The target is Msm_1603, a UPF0235 family protein from Methanobrevibacter. Its site spans several beta strands, the adjoining loops and one side of a helix, and the binder is a nanobody (VHH).

Target sequence: MSNKYLNAISSLDNNVFIDIEVSPNSNKFQISGFNEWRNRFEIRIKQVPQKGKANKEIVKELSKIFNCDVSISKGEKSSQKTIVCYNVSIDCILEKLSEIL

Starting nanobody: EVQLVESGGGVVQPGGSLRLSCAASGFTISSYFMYWYRQAAGIERELIASINKDGNTQYVDSVKGRFTISRDNSENTMYLQMNSLRAEDTGLYYCARFKGPYYYGGLDGFYWGQGTLVTVSS

A model of the two together, with the target as the first chain:
């Protein structure tokens, strides 16, 4: 488990909050890295950022990856977003991120 | 209209068992993650168990090995089998479903039942 990831992840009330930076217009959805300077996970998405298309992709794909309900808690209209993963432990999230990255 | 109705609560001695039911209407239960929460007096609601769309389950440590979440898709009903009950299991038990990604944070992001009371006392 990487301690640096905890700079972008917090938990409250059985939910896990993850700070991300979104890059649209990619050829695939991907959790592509961790930016240590900004303390955000880098997420590449296929959609353009219009009328919630980007947010729908993020929620759908992260829900599959983390096997939990997901929504955006901050930054709905920004490339810098905070997502909430509902009803999941921080350890499960960290384990999954370590497998991917 | 989405509705969740819990039942099966009651008074039981330590070491006993209860089976709670959550009857769902207005949606297909197997299409959503479903959750059980409990609330002891003076404490916030806490997640205790969940079941995902594929039937995979998760439990908090305090109930692992004692509680089993399940569902019957033909009856559109979720269950919580509670074995080896302890005094600290006393509380109001709720089932819940996420409203969807357009709702952000907090208790307002979930549909809740009315709760069913479980009392474990000697």
């Amino acid at each position: 488990m990487s301690n640096k990831y905890l700079n972008a992840i917090s938990s409250l009330d059985n939910n896990v909050f993850i700070d991300i930076e979104v890059s649209p217009n990619s050829n695939k959805f991907q959790i592509s890295g961790f930016n240590e300077w900004r303390n955000r996970f880098e997420i590449r998405i296929k959609q353009v950022p219009q009328k919630g298309k980007a947010n729908k992709e993020i929620v759908k794909e992260l829900s599959k990856i983390f096997n939990c309900d997901v929504s955006i808690s901050k930054g709905e209209k920004s490339s810098q977003k905070t997502i909430v993963c509902y009803n999941v432990s921080i350890d499960c999230i960290l384990e999954k991120l370590s497998e991917i990255l | 209209e989405v509705q969740l109705v819990e039942s099966g609560g009651g008074v039981v001695q330590p070491g006993g068992s209860l089976r709670l039911s959550c009857a769902a209407s207005g949606f297909t239960i197997s299409s959503y993650f479903m959750y059980w929460y409990r609330q002891a007096a003076g404490i916030e609601r806490e997640l205790i168990a969940s079941i995902n769309k594929d039937g995979n389950t998760q439990y908090v440590d305090s109930v692992k090995g004692r509680f089993t979440i399940s569902r019957d898709n033909s009856e559109n009903t979720m269950y919580l089998q509670m074995n080896s009950l302890r005094a600290e299991d006393t509380g109001l038990y709720y089932c819940a479903r996420f409203k969807g990604p357009y709702y952000y944070g907090g208790l307002d992001g979930f549909y809740w039942g009315q709760g069913t009371l479980v009392t474990v006392s000697s």

All structures and binding outcomes here are computed predictions, not measurements. Numbering is sequential along each chain and follows no antibody scheme. Each variant is made from, and compared with, the best design so far, called the template.

At the start, the binder's CDR1 lays Phe33 against target Asn67, Cys68 and Asp69, while binder Tyr35, Tyr37 and Asn52 hydrogen-bond to target Asp69, Asn87 and Asn67, respectively. CDR3 covers the target's strands and reaches the helix.

The CDR3 substitutions P101R, Y103T and G105I strengthen predicted binding. Arg101 trades proline's packing on target Val59 for a backbone hydrogen bond to Ser71. Thr103 takes over the hydrogen bond to target Glu76 from binder Tyr104, and Ile105 makes no lasting contact. Binder Tyr102 gains packing on target Asn55 and Val59 and a main-chain hydrogen bond with Ile72, so the loop may sit better along the strand. This variant becomes the template.

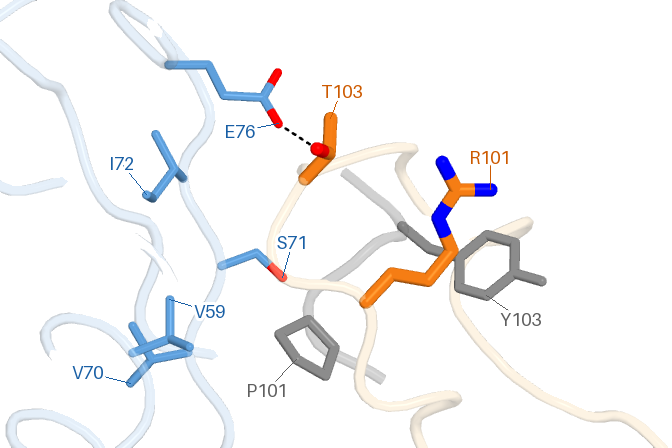
P101R and Y103T near target Val59, Ser71 and Glu76, with old side chains gray, new ones orange and target residues blue. In every panel, a dashed line is a polar contact in that particular model; the description keeps to bonds found in a majority of the models.

In the N52P, Y104R variant, predicted recognition of the target is far poorer. The template's Asn52 only grazes target Asn67, but its Tyr104 lies across target Phe17, Ser73, Val84 and Tyr86 and pairs its backbone with Ile72. A charged arginine probably suits this largely nonpolar patch poorly, though the variant gives no reliable pose to confirm it.

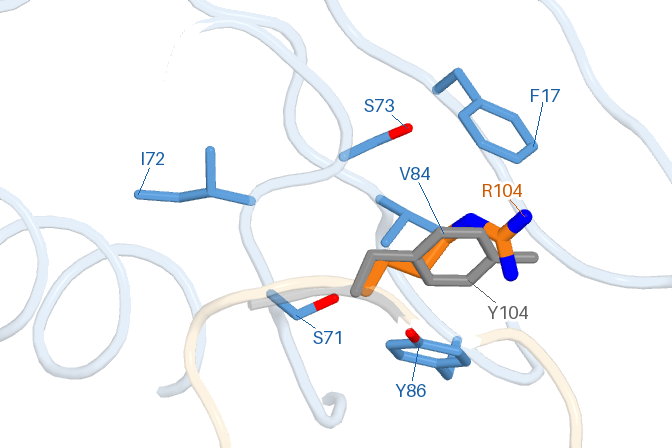
Y104R beside target Phe17, Ser73, Val84 and Tyr86.

With F33R and Y102G, the modelled complex seems far more loosely bound. Two binder rings are lost: Phe33 from the target's Asn67 to Asp69 loop, and Tyr102 from target Asn55, Lys56, Val59 and Glu76. Arginine could in principle pair with Asp69, but no credible arrangement emerges, and either loss could be responsible.

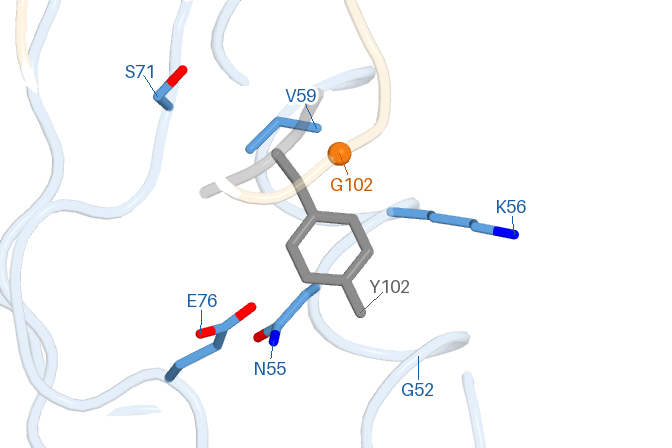
Y102G laid onto the template's pose, near target Asn55, Lys56 and Val59.

Following F33I, F98I and Y104L, the complex is predicted to be much less stable. In the template, Phe98 rests on target Asp69 and Tyr86, linking the patches under binder Phe33 and Tyr104. All three replacements are hydrophobic, yet the binder finds no settled position, suggesting that shape matters as well as hydrophobicity.

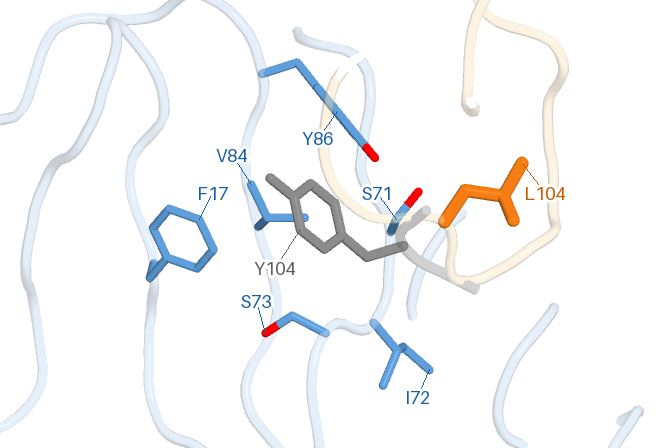
Y104L laid onto the template's pose, by target Phe17, Val84 and Tyr86.

Placed in the template, N56S, F98L and R101P appear favorable to predicted binding. Leu98 keeps phenylalanine's contacts with target Asp69 and Tyr86, so a ring seems unnecessary there. Ser56 in CDR2 now brushes target Asn67, while the restored Pro101 gives up the backbone hydrogen bond to target Ser71. These contacts do not explain the gain. All three substitutions are carried forward.

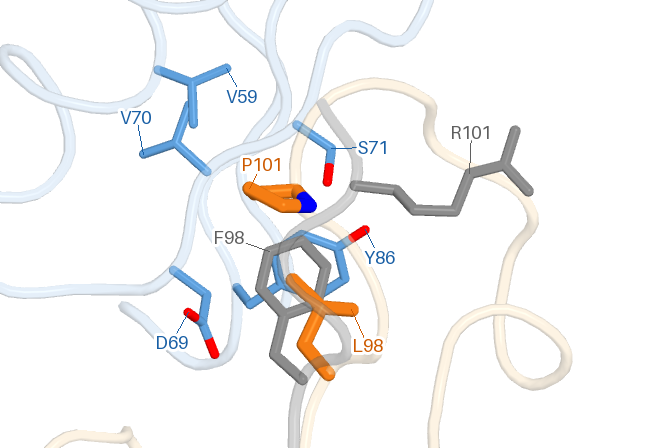
F98L and R101P with target Val59, Asp69, Ser71 and Tyr86.

Q58G in CDR2, with T103Y and Y104G in CDR3, greatly weakens predicted binding. Binder Gln58 only skims target Asn87 and Val88, so the likelier costs are replacing Thr103, which hydrogen-bonds to target Glu76, and stripping the Tyr104 ring from the strands. The variant's own placement is uncertain.

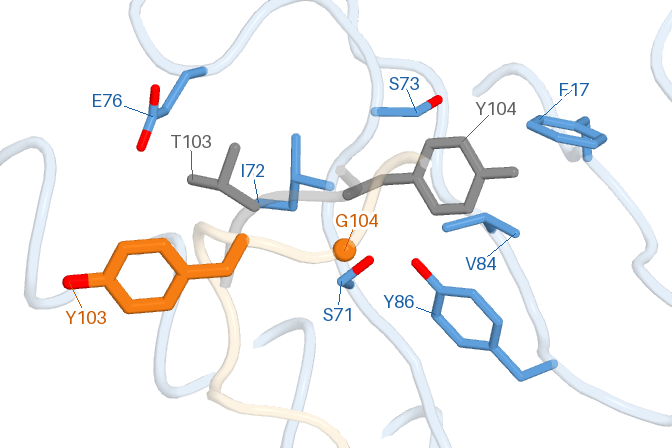
Y104G and T103Y near target Phe17, Glu76 and Tyr86.

In the F33R, Q58Y, Y104W variant, recognition is expected to be far poorer. No dependable pose results. Tryptophan keeps position 104 aromatic but may fit the patch around target Val84 less well. Since binder Phe33 is also removed from its loop contact, the larger ring cannot be judged separately.

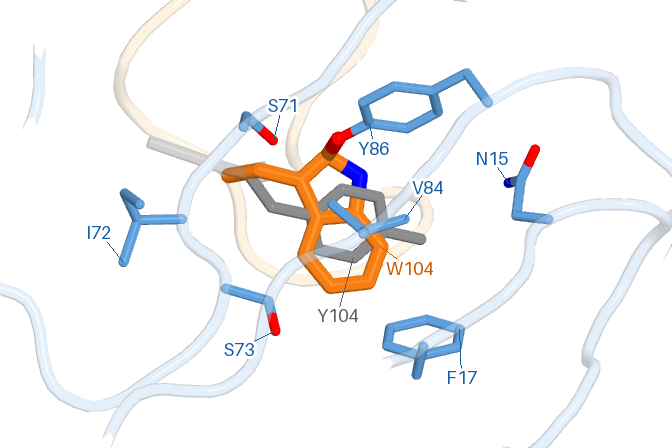
Y104W beside target Asn15, Phe17, Val84 and Tyr86.

With F33M, Y104L and F110I, the computed complex seems much looser. Template residues Tyr104 and Phe110 both lean on target Tyr86, while Phe33 covers the nearby target loop. Aliphatic chains may fail to reproduce these broad, flat contacts, and the binder has no well-defined placement.

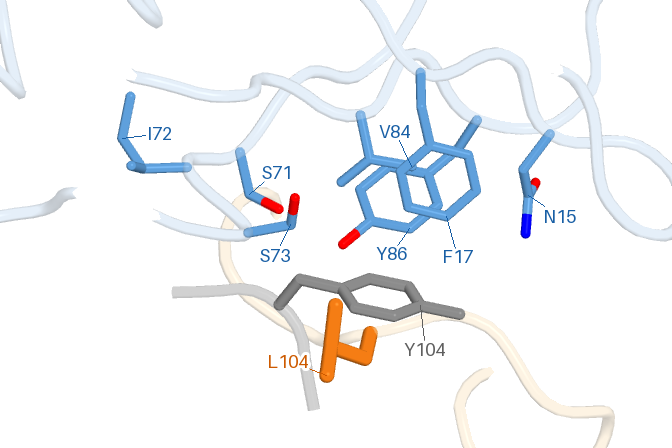
Y104L with target Phe17, Ser73, Val84 and Tyr86.

Following Y35R, Y102F and Y104P, the predicted complex is far less stable. In the template, Tyr35 hydrogen-bonds to target Asp69, and the backbones of Tyr102 and Tyr104 both bond to target Ile72. Proline at 104 removes the aromatic ring and the backbone NH, which could disturb both packing and pairing, though there is no trustworthy pose to check.

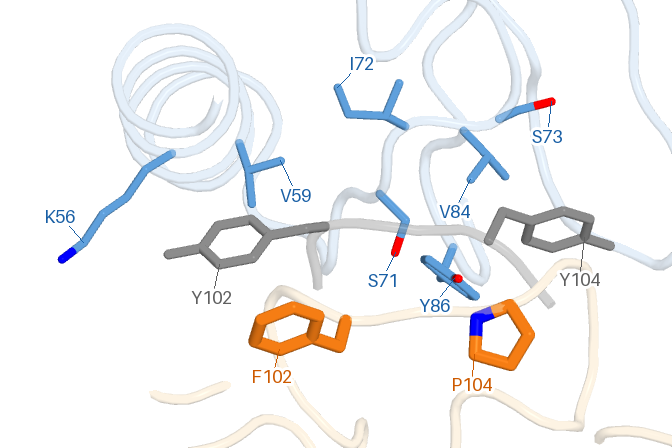
Y104P and Y102F laid onto the template's pose, near target Val59, Ile72 and Tyr86.

G100F, P101M and Y104T appear strongly unfavorable to predicted binding. Phe100 finds no steady partner, and Met101 only grazes target Ser71 and Ile72. Thr104 keeps just a light touch on target Ser73, apparently too short to cover tyrosine's patch. Binder Tyr102 also loses its backbone bond with target Ile72, and framework Leu47 leaves target Asn14.

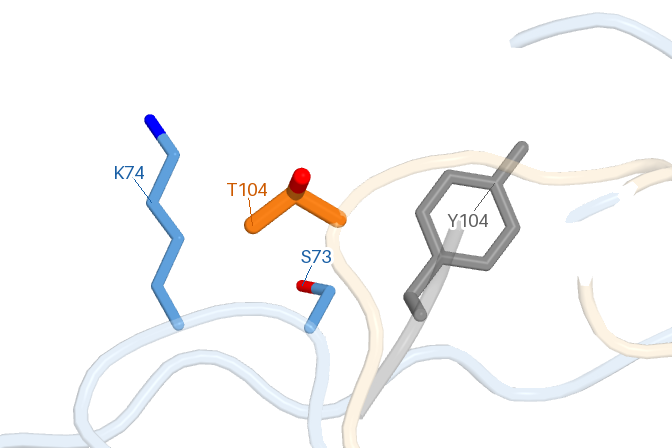
Y104T near target Ser73 and Lys74, with the template laid onto the variant's pose.

The CDR3 substitutions G100N and T103S strengthen modelled binding. Asn100 lightly meets target Ser71, and Ser103 exchanges the hydrogen bond to target Glu76 for glancing contacts. Backbone pairing with target Ile72 shifts from binder Tyr102 and Tyr104 to Pro101. Binder Tyr37 replaces Ser50 in bonding to target Asn87, and binder Asn52 settles against target Asn67. The benefit may come from this reseating more than from either new side chain. This variant becomes the template.

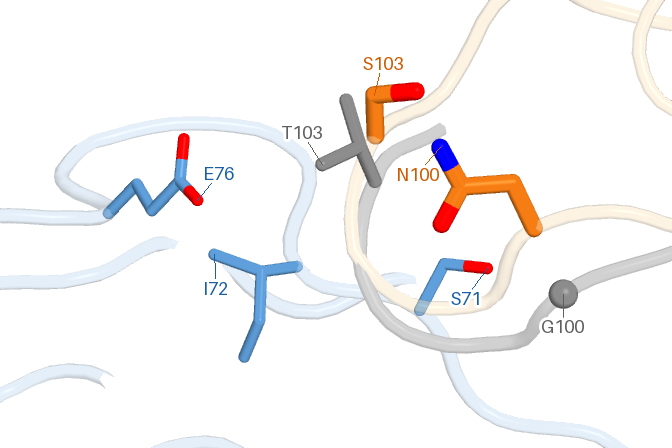
T103S and G100N beside target Ser71, Ile72 and Glu76.

In the Y35F, Y102F, F110L variant, predicted recognition is much poorer. Phe35 lacks the hydroxyl that bonds to target Asp69, Phe102 removes a hydroxyl beside the target helix, and Leu110 replaces a ring on target Tyr86. Losing the bond to the carboxylate is a plausible cause, but without a reliable pose these conservative changes are hard to tell apart.

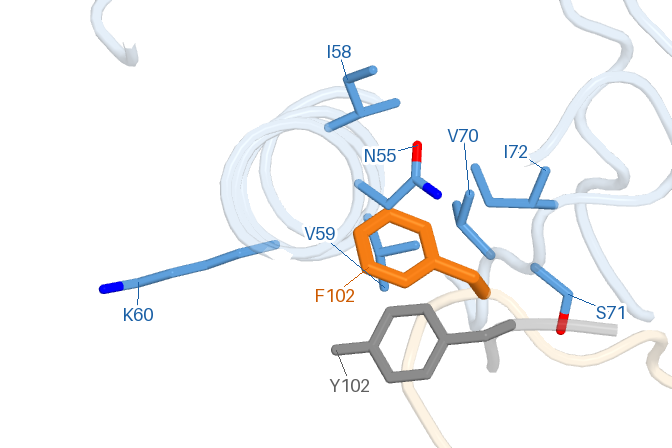
Y102F laid onto the template's pose, near target Asn55, Ile58 and Val59.

With Y35R, N52S and N100S, the modelled complex seems far more loosely bound. The template's Tyr35 both bonds to target Asp69 and rests against Asn87, a double role that flexible arginine may not fill despite its complementary charge. The serines shorten the side chains facing target Asn67 and Ser71. No convincing binding mode remains.

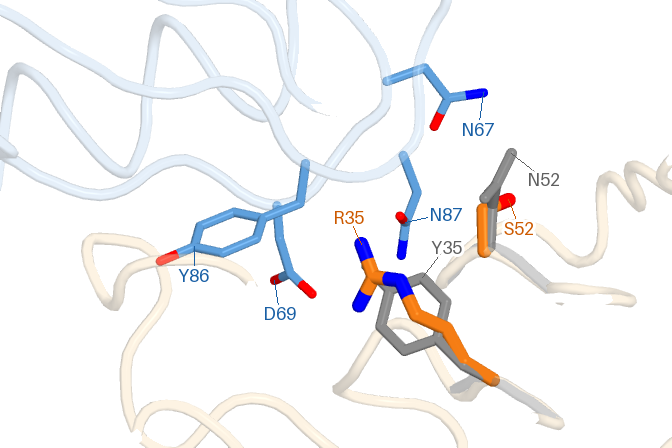
Y35R and N52S laid onto the template's pose, by target Asn67, Asp69 and Asn87.

Following F33Y, S103G and Y104A, the complex is computed to be much less stable. Tyr33 keeps phenylalanine's loop contacts and adds a hydrogen bond to the backbone of target Cys68, but Gly103 and Ala104 make no sustained contact. The loss therefore probably lies in CDR3.

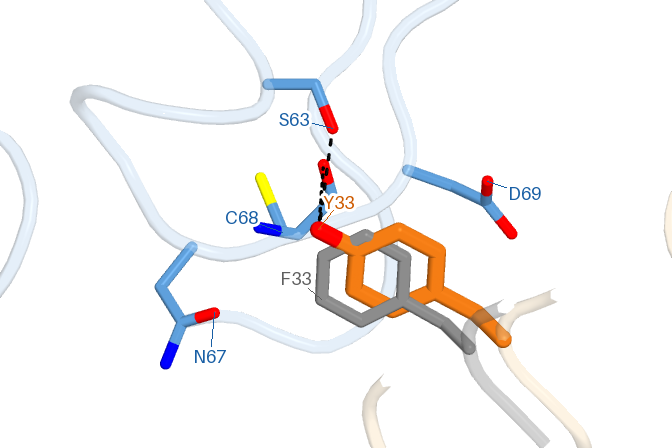
F33Y with target Ser63, Asn67, Cys68 and Asp69.

In the template, N52T, K53E and P101F appear highly unfavorable to predicted binding. Thr52 still meets target Asn67, and Glu53 loses only a faint contact with target Ser63. Phe101, however, forfeits proline's packing on target Val59 and its backbone bonds to Ser71 and Ile72. That seems the likeliest cost, and a new bond from binder Ser103 to target Glu76 does not compensate.

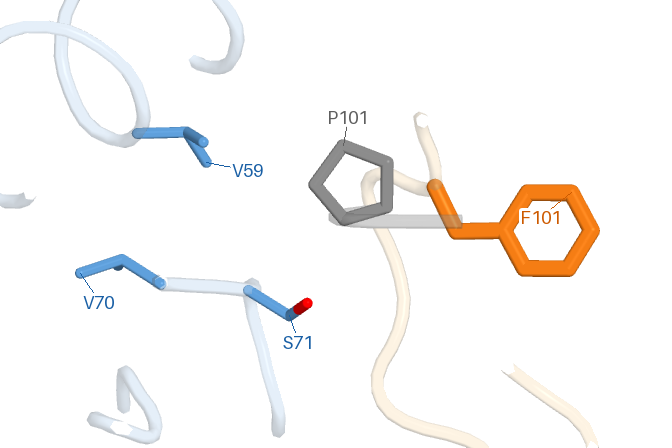
P101F beside target Val59, Val70 and Ser71.

S56E in CDR2, with L98I and Y104L in CDR3, sharply weakens predicted binding. Glu56 brings a negative charge near the target loop carrying Asp69, beta-branched Ile98 alters the shape facing Asp69 and Tyr86, and Leu104 removes the ring from the strands. The pose is unresolved, and any of these could contribute.

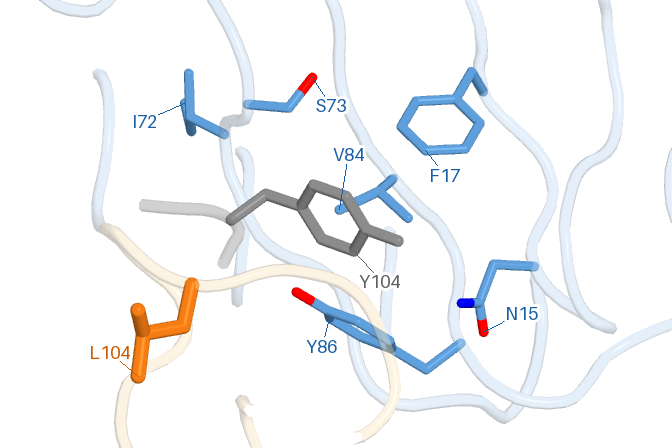
Y104L near target Phe17, Ile72, Val84 and Tyr86.

The best design overall is the template that acquires G100N and T103S. It differs from the start by N56S, F98L, G100N, Y103S and G105I and is predicted to bind far better, with moderate confidence in its interface.

Final sequence: EVQLVESGGGVVQPGGSLRLSCAASGFTISSYFMYWYRQAAGIERELIASINKDGSTQYVDSVKGRFTISRDNSENTMYLQMNSLRAEDTGLYYCARLKNPYSYIGLDGFYWGQGTLVTVSS

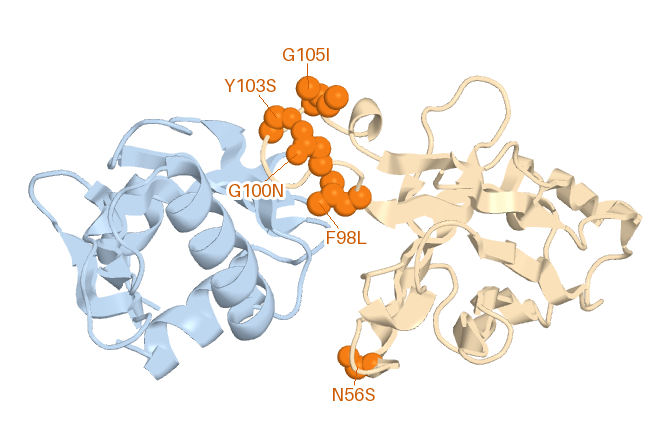
The final complex, with the target pale blue, the binder pale orange and side chains that differ from the start as orange spheres.

The predictions favor a binder that spreads aromatic side chains across this site: Tyr104 over target Phe17, Ser73, Val84 and Tyr86, Phe110 against Tyr86, Tyr102 on the helix, and Phe33 on the Asn67 to Asp69 loop. Binder Tyr35 and Tyr37 supply hydrogen bonds to target Asp69 and Asn87, with binder Leu47 and Asn52 packing alongside. Leucine serves at binder position 98, and small polar residues at 100 and 103 suit a CDR3 whose Pro101 backbone pairs with target Ile72.

The predictions disfavor replacing Tyr104, putting aliphatic or charged residues at 33, removing the phenol at 35, and losing CDR3's backbone pairing with the target strand. Because every variant combines substitutions, these preferences are inferred from recurring patterns, and the case for keeping Tyr104 is the best supported.